# A nanobody against a DksA C4-type domain protein

The starting design was a 117-residue nanobody that sat with its CDR2 and CDR3 against a DksA C4-type domain-containing protein from Actinomycetota. All structures and outcomes here were computed, and none was measured.

Target: MDDPFDHIRARFSRLYEPYISIGKGWYPLLLELDAELTTIDPDLRYAQIKEKWGELRVYTTSDIDVVRAAIHRAEAKSRITCESCGAAGSMCKRGSWYRTLCESCAAESNYVPHQAR

Starting nanobody: QVQLVESGGGLVQAGDSLRLSCAASGRTSSIRVVGWFRQAPGKERERVASILWNGDFSDYADSVKGRFTISRDNAKRTLYLQMNTLKPEDTAVYYCAAVGPGEEIYWGQGTQVTVSS

Backbone model:
Amino acid sequence: MDDPFDHIRARFSRLYEPYISIGKGWYPLLLELDAELTTIDPDLRYAQIKEKWGELRVYTTSDIDVVRAAIHRAEAKSRITCESCGAAGSMCKRGSWYRTLCESCAAESNYVPHQAR
Amino acid sequence: QVQLVESGGGLVQAGDSLRLSCAASGRTSSIRVVGWFRQAPGKERERVASILWNGDFSDYADSVKGRFTISRDNAKRTLYLQMNTLKPEDTAVYYCAAVGPGEEIYWGQGTQVTVSS
Repeated sequence: MDDPFDHIRARFSRLYEPYISIGKGWYPLLLELDAELTTIDPDLRYAQIKEKWGELRVYTTSDIDVVRAAIHRAEAKSRITCESCGAAGSMCKRGSWYRTLCESCAAESNYVPHQAR
Repeated sequence: QVQLVESGGGLVQAGDSLRLSCAASGRTSSIRVVGWFRQAPGKERERVASILWNGDFSDYADSVKGRFTISRDNAKRTLYLQMNTLKPEDTAVYYCAAVGPGEEIYWGQGTQVTVSS
């Protein structure tokens, strides 16, 4: 747990493990989202934060439209941000696994562009 | 201000199914998250499953994933745990829990589930 998310983990509902599973390239996306959500709904609690199919996924106790919109914007940014390093990225695959990665991070981990050619 | 009453526990054989119910009463409109916990003799109480009260996102402990299903019926203010393919290691007292906006937690009194080999 050597990530900058102690304050985010403290915002998890007590009925969920404070599971956060994303690469360092998305750390700024999550930190910016959390700051925005704190302003919008300070009573919001997290249920889960993870990468799924190459995209950021954030689940919370709040269902108001402004919160949903903020989460959707962060998820959209994640689809074009390398999960490993934070540079501009795109969808890549390795077998049945999907990640959003820049070209160099994809090459280092044997991912290839999805939909290339 | 929230009362929770579990039912449906009992003695079953390995491989059997069992369905637990948890009836909620009182100020149930304040509930944000609900879940099931269990405690085996000599062990700490552990999270089994959780679900957002106003959403469909559920999460499970690894030991029960694929075998147990949490669900709720908001009209009846009832939480369920469907337990399939029961194993002796599932033997425990099962507790229903509910959490409100301030993270105040309400516990049921528990129902015993015993799975014989």

Numbering is sequential along each chain. The interface centred on the target loop carrying R14, L15 and Y16. Binder residues V33, F37, S50, A97 and V99 surrounded L15, while L52 and F57 packed against Y16 and hydrogen-bonded to it through their backbones. In CDR3, E103 and I105 met target R14. Each mutant was compared with the reference, the best design up to that point.

## I105V

I105V left predicted binding about where it was. Valine at this CDR3 position still lay against target R14, so isoleucine's extra carbon seemed dispensable. The reference kept I105.

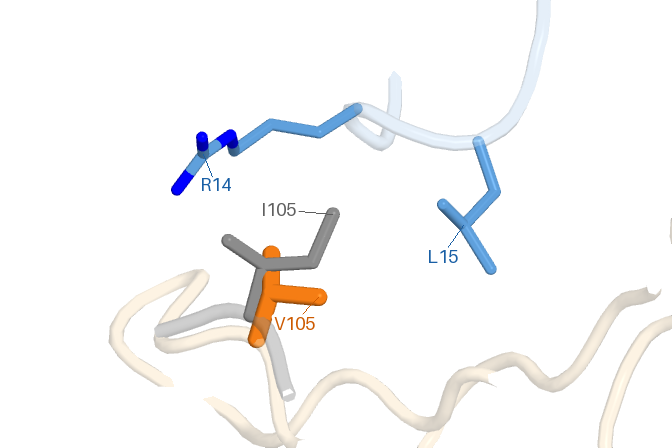
I105V near target R14 and L15, with the old side chain gray, the new one orange and target residues blue. Here and below, any dashes link polar atoms that lie close in one sampled model; the text counts only contacts that most of the models share.

## E103L

With E103L, modelled recognition of the target deteriorated. The glutamate had packed against target R14 and R45 and formed two hydrogen bonds with R14, one from its side chain to the target backbone. Leucine cannot make that side-chain bond, although the mutant's pose was too uncertain to show what was lost.

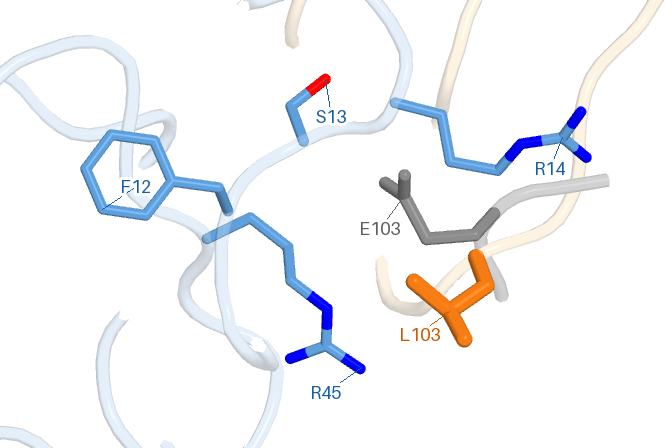
E103L with target F12, S13, R14 and R45.

## R32I

R32I was predicted to weaken binding. This CDR1 arginine had only grazed target D43 and T61, and the mutant could not be placed reliably, so the contacts did not explain the loss.

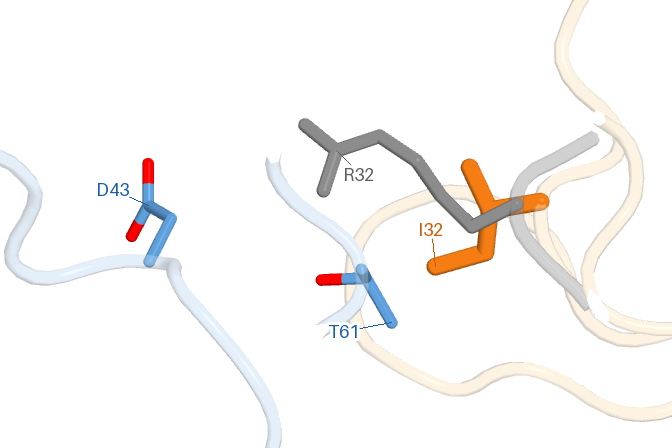
R32I with target D43 and T61.

## S58M

S58M produced roughly equivalent computed binding. Serine and methionine at this CDR2 position both just brushed target Y16, so the longer chain found no new partner. It was not retained.

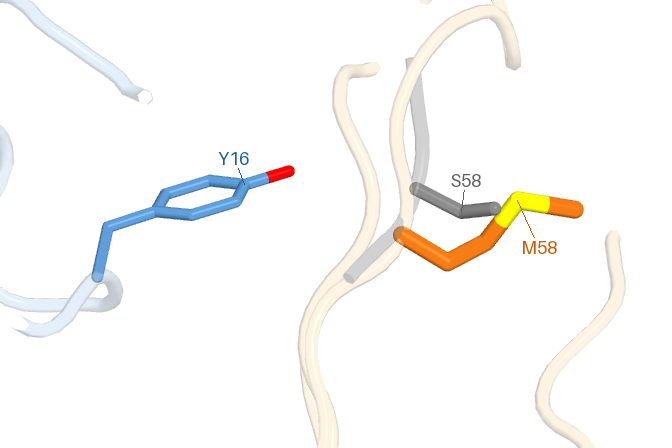
S58M beside target Y16.

## S58Y

Carrying S58Y, the binder was expected to attach less firmly. Contact with target Y16 remained marginal. A rigid ring may be harder to accommodate here than flexible methionine, though the contacts did not show why.

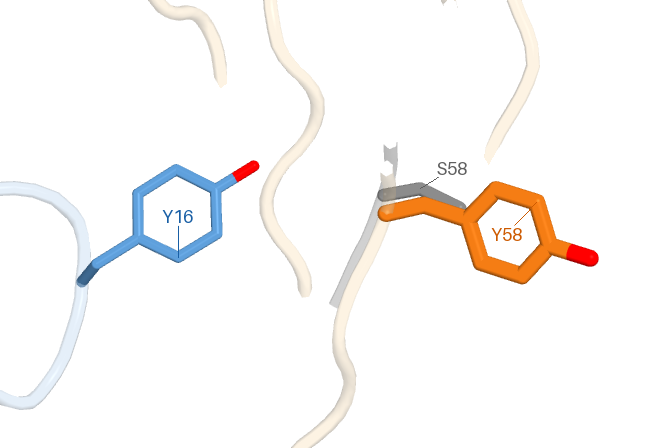
S58Y beside target Y16.

## V34A

V34A had a strongly favorable predicted effect and became the reference. This CDR1 residue hardly reached target L15 before or after, and the gains appeared in CDR2. The backbone of binder S50 gained a hydrogen bond to target Y16, and binder N54 bonded to the backbones of target T60 and S62. Trimming the valine probably let the nanobody settle into a better fit.

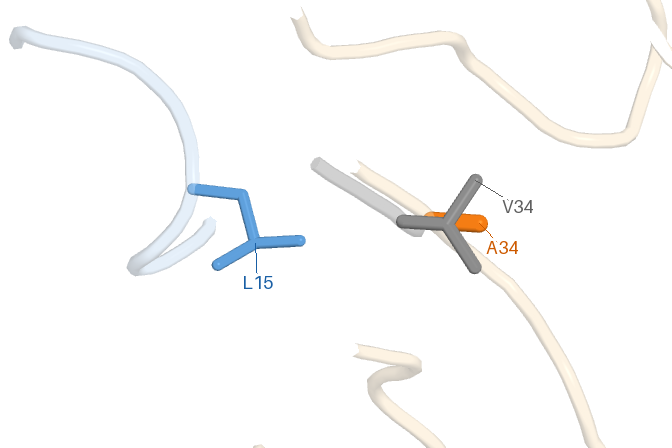
V34A near target L15.

## E103G

With E103G, predicted binding went down. Glycine kept the main-chain hydrogen bond to target R14 but lost the side-chain bond and the packing against S13, R14 and R45. Binder V99 also left R14, and a new contact between binder V33 and target S13 did not compensate. The backbone bond alone seemed insufficient.

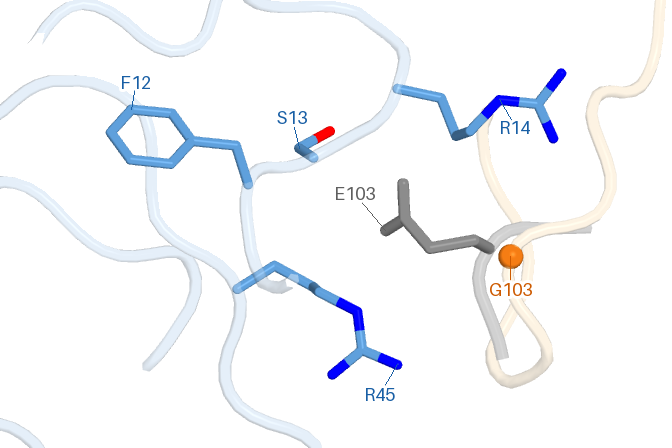
E103G with target F12, S13, R14 and R45.

## F57L

After F57L, modelled recognition continued essentially unaltered. Leucine preserved the CDR2 backbone bond to target Y16, packed against Y16, Q48 and Y59 as phenylalanine had, and also reached A47. Hydrophobic bulk apparently sufficed without a ring. F57 stayed in the reference.

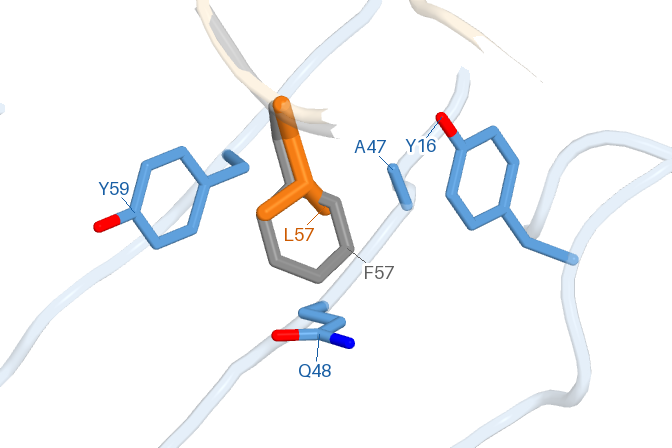
F57L among target Y16, A47, Q48 and Y59.

## S58L

S58L lowered the computed affinity. Leucine made no lasting target contact, and binder S50 lost its packing on target L15 and its backbone bond to Y16. Branched or ring-shaped side chains here may disturb CDR2 in a way that unbranched methionine did not.

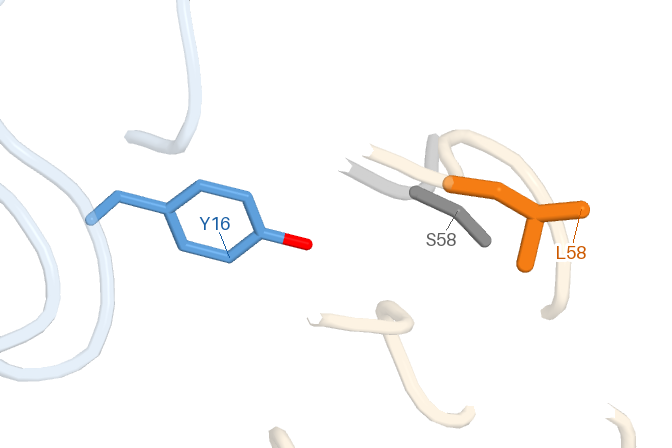
S58L near target Y16.

## E103Y

E103Y produced much looser predicted binding. Tyrosine still packed against target R14 and R45 and found a hydrogen bond to the F12 backbone, but both bonds to R14 vanished, as did binder V99's contact with it. All three replacements had removed the carboxylate, suggesting that glutamate's hydrogen bonding and negative charge suited this arginine-rich patch.

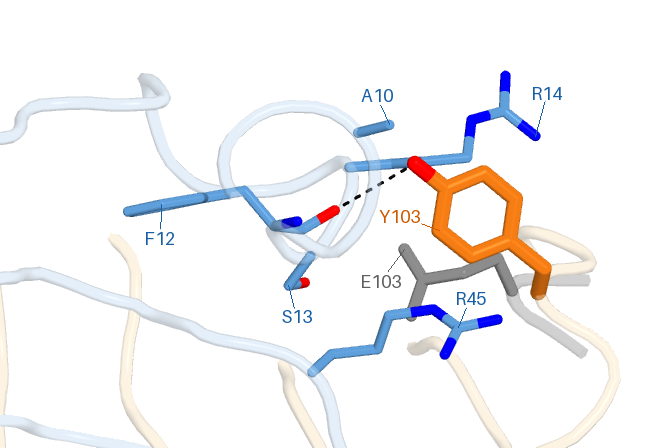
E103Y with target F12, S13, R14 and R45.

## D56F and A97M

Carrying D56F and A97M, the binder was expected to hold less firmly. In CDR2, phenylalanine replaced the aspartate's salt bridge to target R68 with simple packing. In CDR3, methionine made fuller contact with target L15 than alanine had. Binder S50 gained a side-chain bond to target Y16 but lost its bond to the L15 backbone, and the backbones of binder S50 and L52 both let go of Y16. Either mutation could have been responsible.

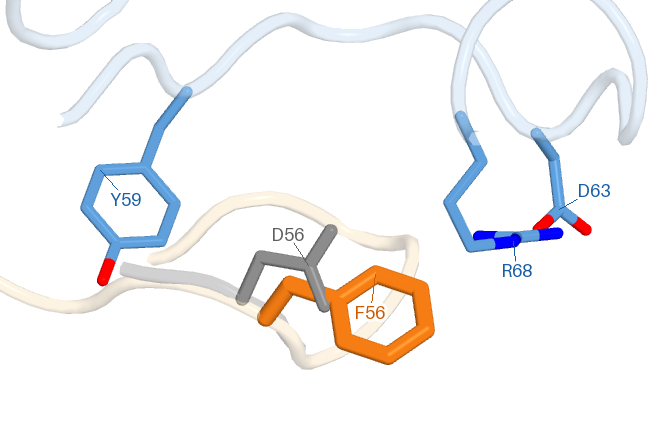
D56F with target Y59, D63 and R68.

## N54F and I105L

N54F with I105L was unfavorable for predicted binding. Leucine still packed on target R14, but phenylalanine traded the asparagine's bonds to the T60 and S62 backbones for contact with target D63. The binder's S50 backbone bond to Y16 and D56 salt bridge to R68 also disappeared. The contacts pointed to position 54, though this pair could not separate the two mutations.

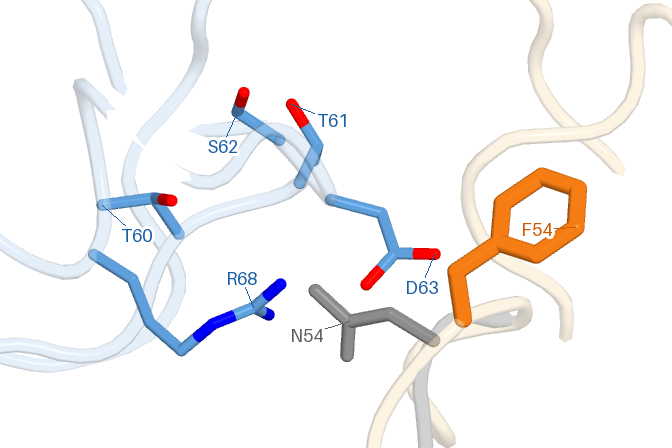
N54F with target T60, T61, S62, D63 and R68.

## N54T

With N54T alone, predicted binding fell. Threonine likewise rested against target D63, and the same hydrogen bonds and salt bridge were lost. Being polar was not enough: asparagine's amide probably had the reach and geometry to engage both backbone sites and steady CDR2.

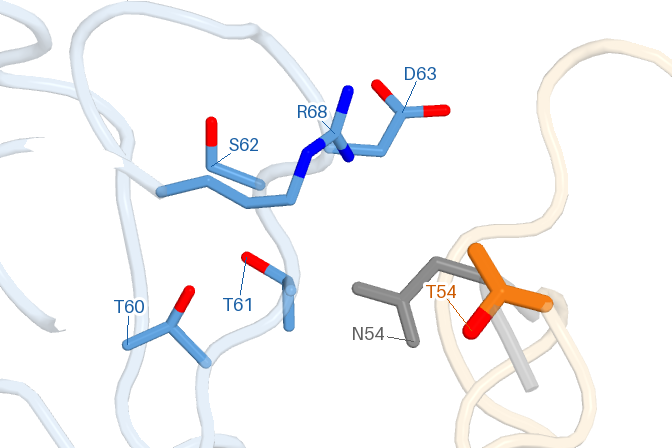
N54T with target T60, T61, S62, D63 and R68.

## R32S

R32S worsened modelled recognition. In this reference the arginine packed on target T61, and serine did too, but binder V99 lost contact with target R14. As isoleucine had also fared worse, arginine may have helped indirectly, by supporting CDR3 or through its charge near target D43.

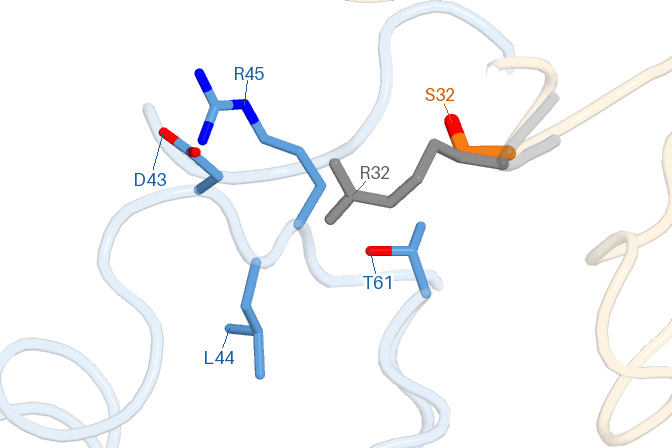
R32S with target D43, R45 and T61.

## R32H and D56E

R32H and D56E together were predicted to weaken binding. Histidine kept the contact with target T61, and glutamate kept the salt bridge to R68. However, binder S50 lost its backbone bond to target Y16, and binder V99 again left R14. That second loss echoed R32S, but neither mutation could be blamed individually.

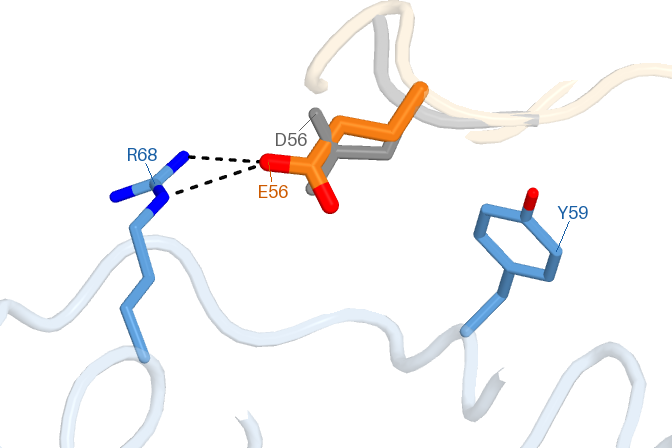
D56E with target Y59 and R68.

## P101R and G102R

P101R with G102R produced tighter computed binding, and both entered the reference. Neither original CDR3 residue had engaged the target consistently. Now R101 packed against target D43 and formed a salt bridge with it, while R102 only skimmed it. The new charge pair was the likeliest explanation, although neither arginine was tested alone, and replacing proline and glycine could also have reshaped the loop.

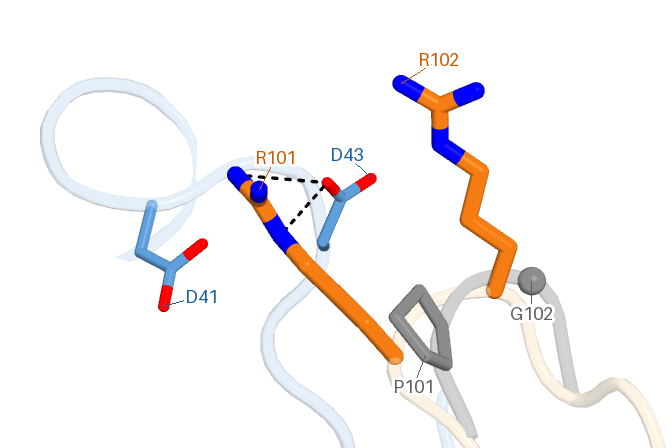
P101R and G102R with target D41 and D43.

## L52M

Carrying L52M, the binder was expected to attach far less firmly. This CDR2 leucine had packed against target Y16, A47, Y59, T60 and T61. Methionine kept the backbone bond to Y16 and most of that packing but lost Y59. Binder S50's backbone bond to Y16 and N54's bonds to T60 and S62 also went. Leucine's branched shape probably seated CDR2 in a way methionine could not.

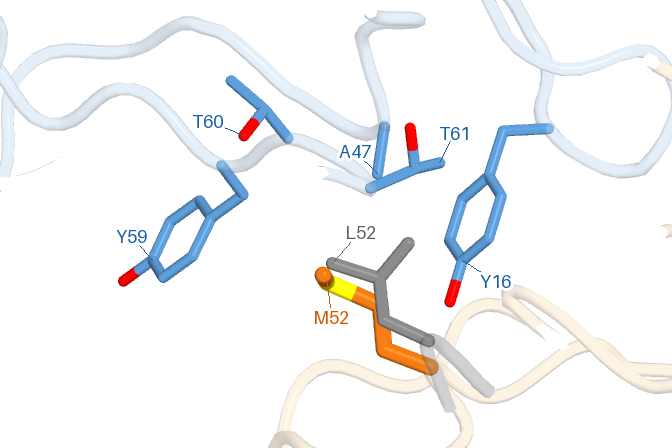
L52M among target Y16, A47, Y59, T60 and T61.

## V33A

V33A was favorable for predicted binding and was carried forward. This CDR1 valine had packed on target L15 and Y16, whereas alanine only brushed them and S13. Meanwhile binder E103 gained a hydrogen bond to target S13. Less bulk may have let the target loop sit better against CDR3, outweighing the lost packing.

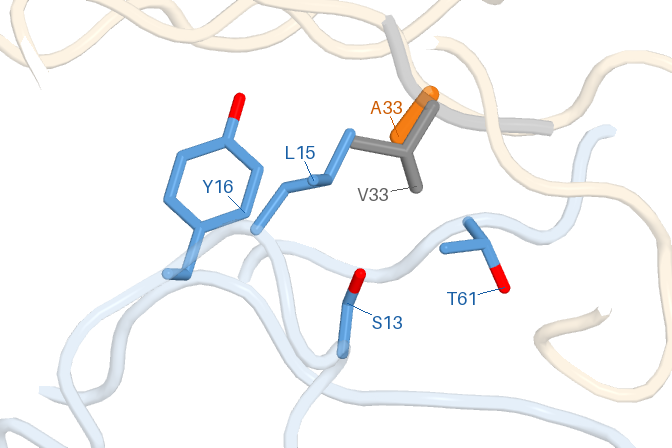
V33A with target S13, L15, Y16 and T61.

## The best design and what the target wants

The best design combined V33A, V34A, P101R and G102R. It was predicted to bind far better than the start, with a confidently modelled interface.

Final nanobody: QVQLVESGGGLVQAGDSLRLSCAASGRTSSIRAAGWFRQAPGKERERVASILWNGDFSDYADSVKGRFTISRDNAKRTLYLQMNTLKPEDTAVYYCAAVGRREEIYWGQGTQVTVSS

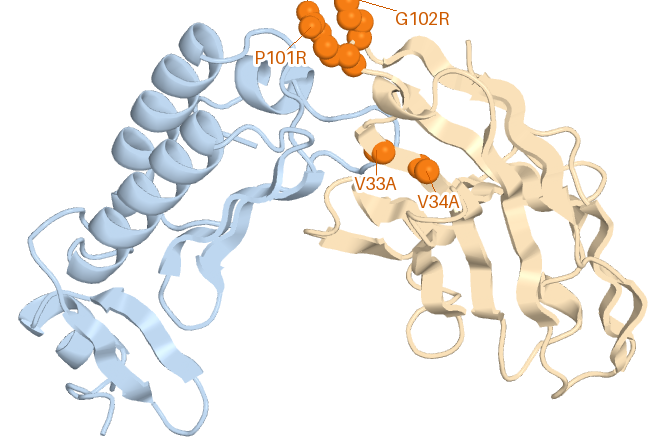
The final complex, with the target pale blue, the binder pale orange and side chains that differ from the start as orange spheres.

The predictions favored a binder that enclosed the target's R14–Y16 loop with both packing and backbone hydrogen bonds. Binder F37, S50 and V99 met L15, while leucine at 52 and a sizeable hydrophobic residue at 57, phenylalanine or leucine, covered Y16 and the nearby strands. Small alanines at 33 and 34 seemed to help that fit, and isoleucine or valine served at 105.

Around this core, the predictions favored specific polar partners: binder E103 for target S13 and R14, N54 for the T60 and S62 backbones, D56 for R68, and R101, tested only alongside R102, for D43. They argued against replacing binder R32, N54 or E103, against methionine at 52, and against leucine or tyrosine at 58.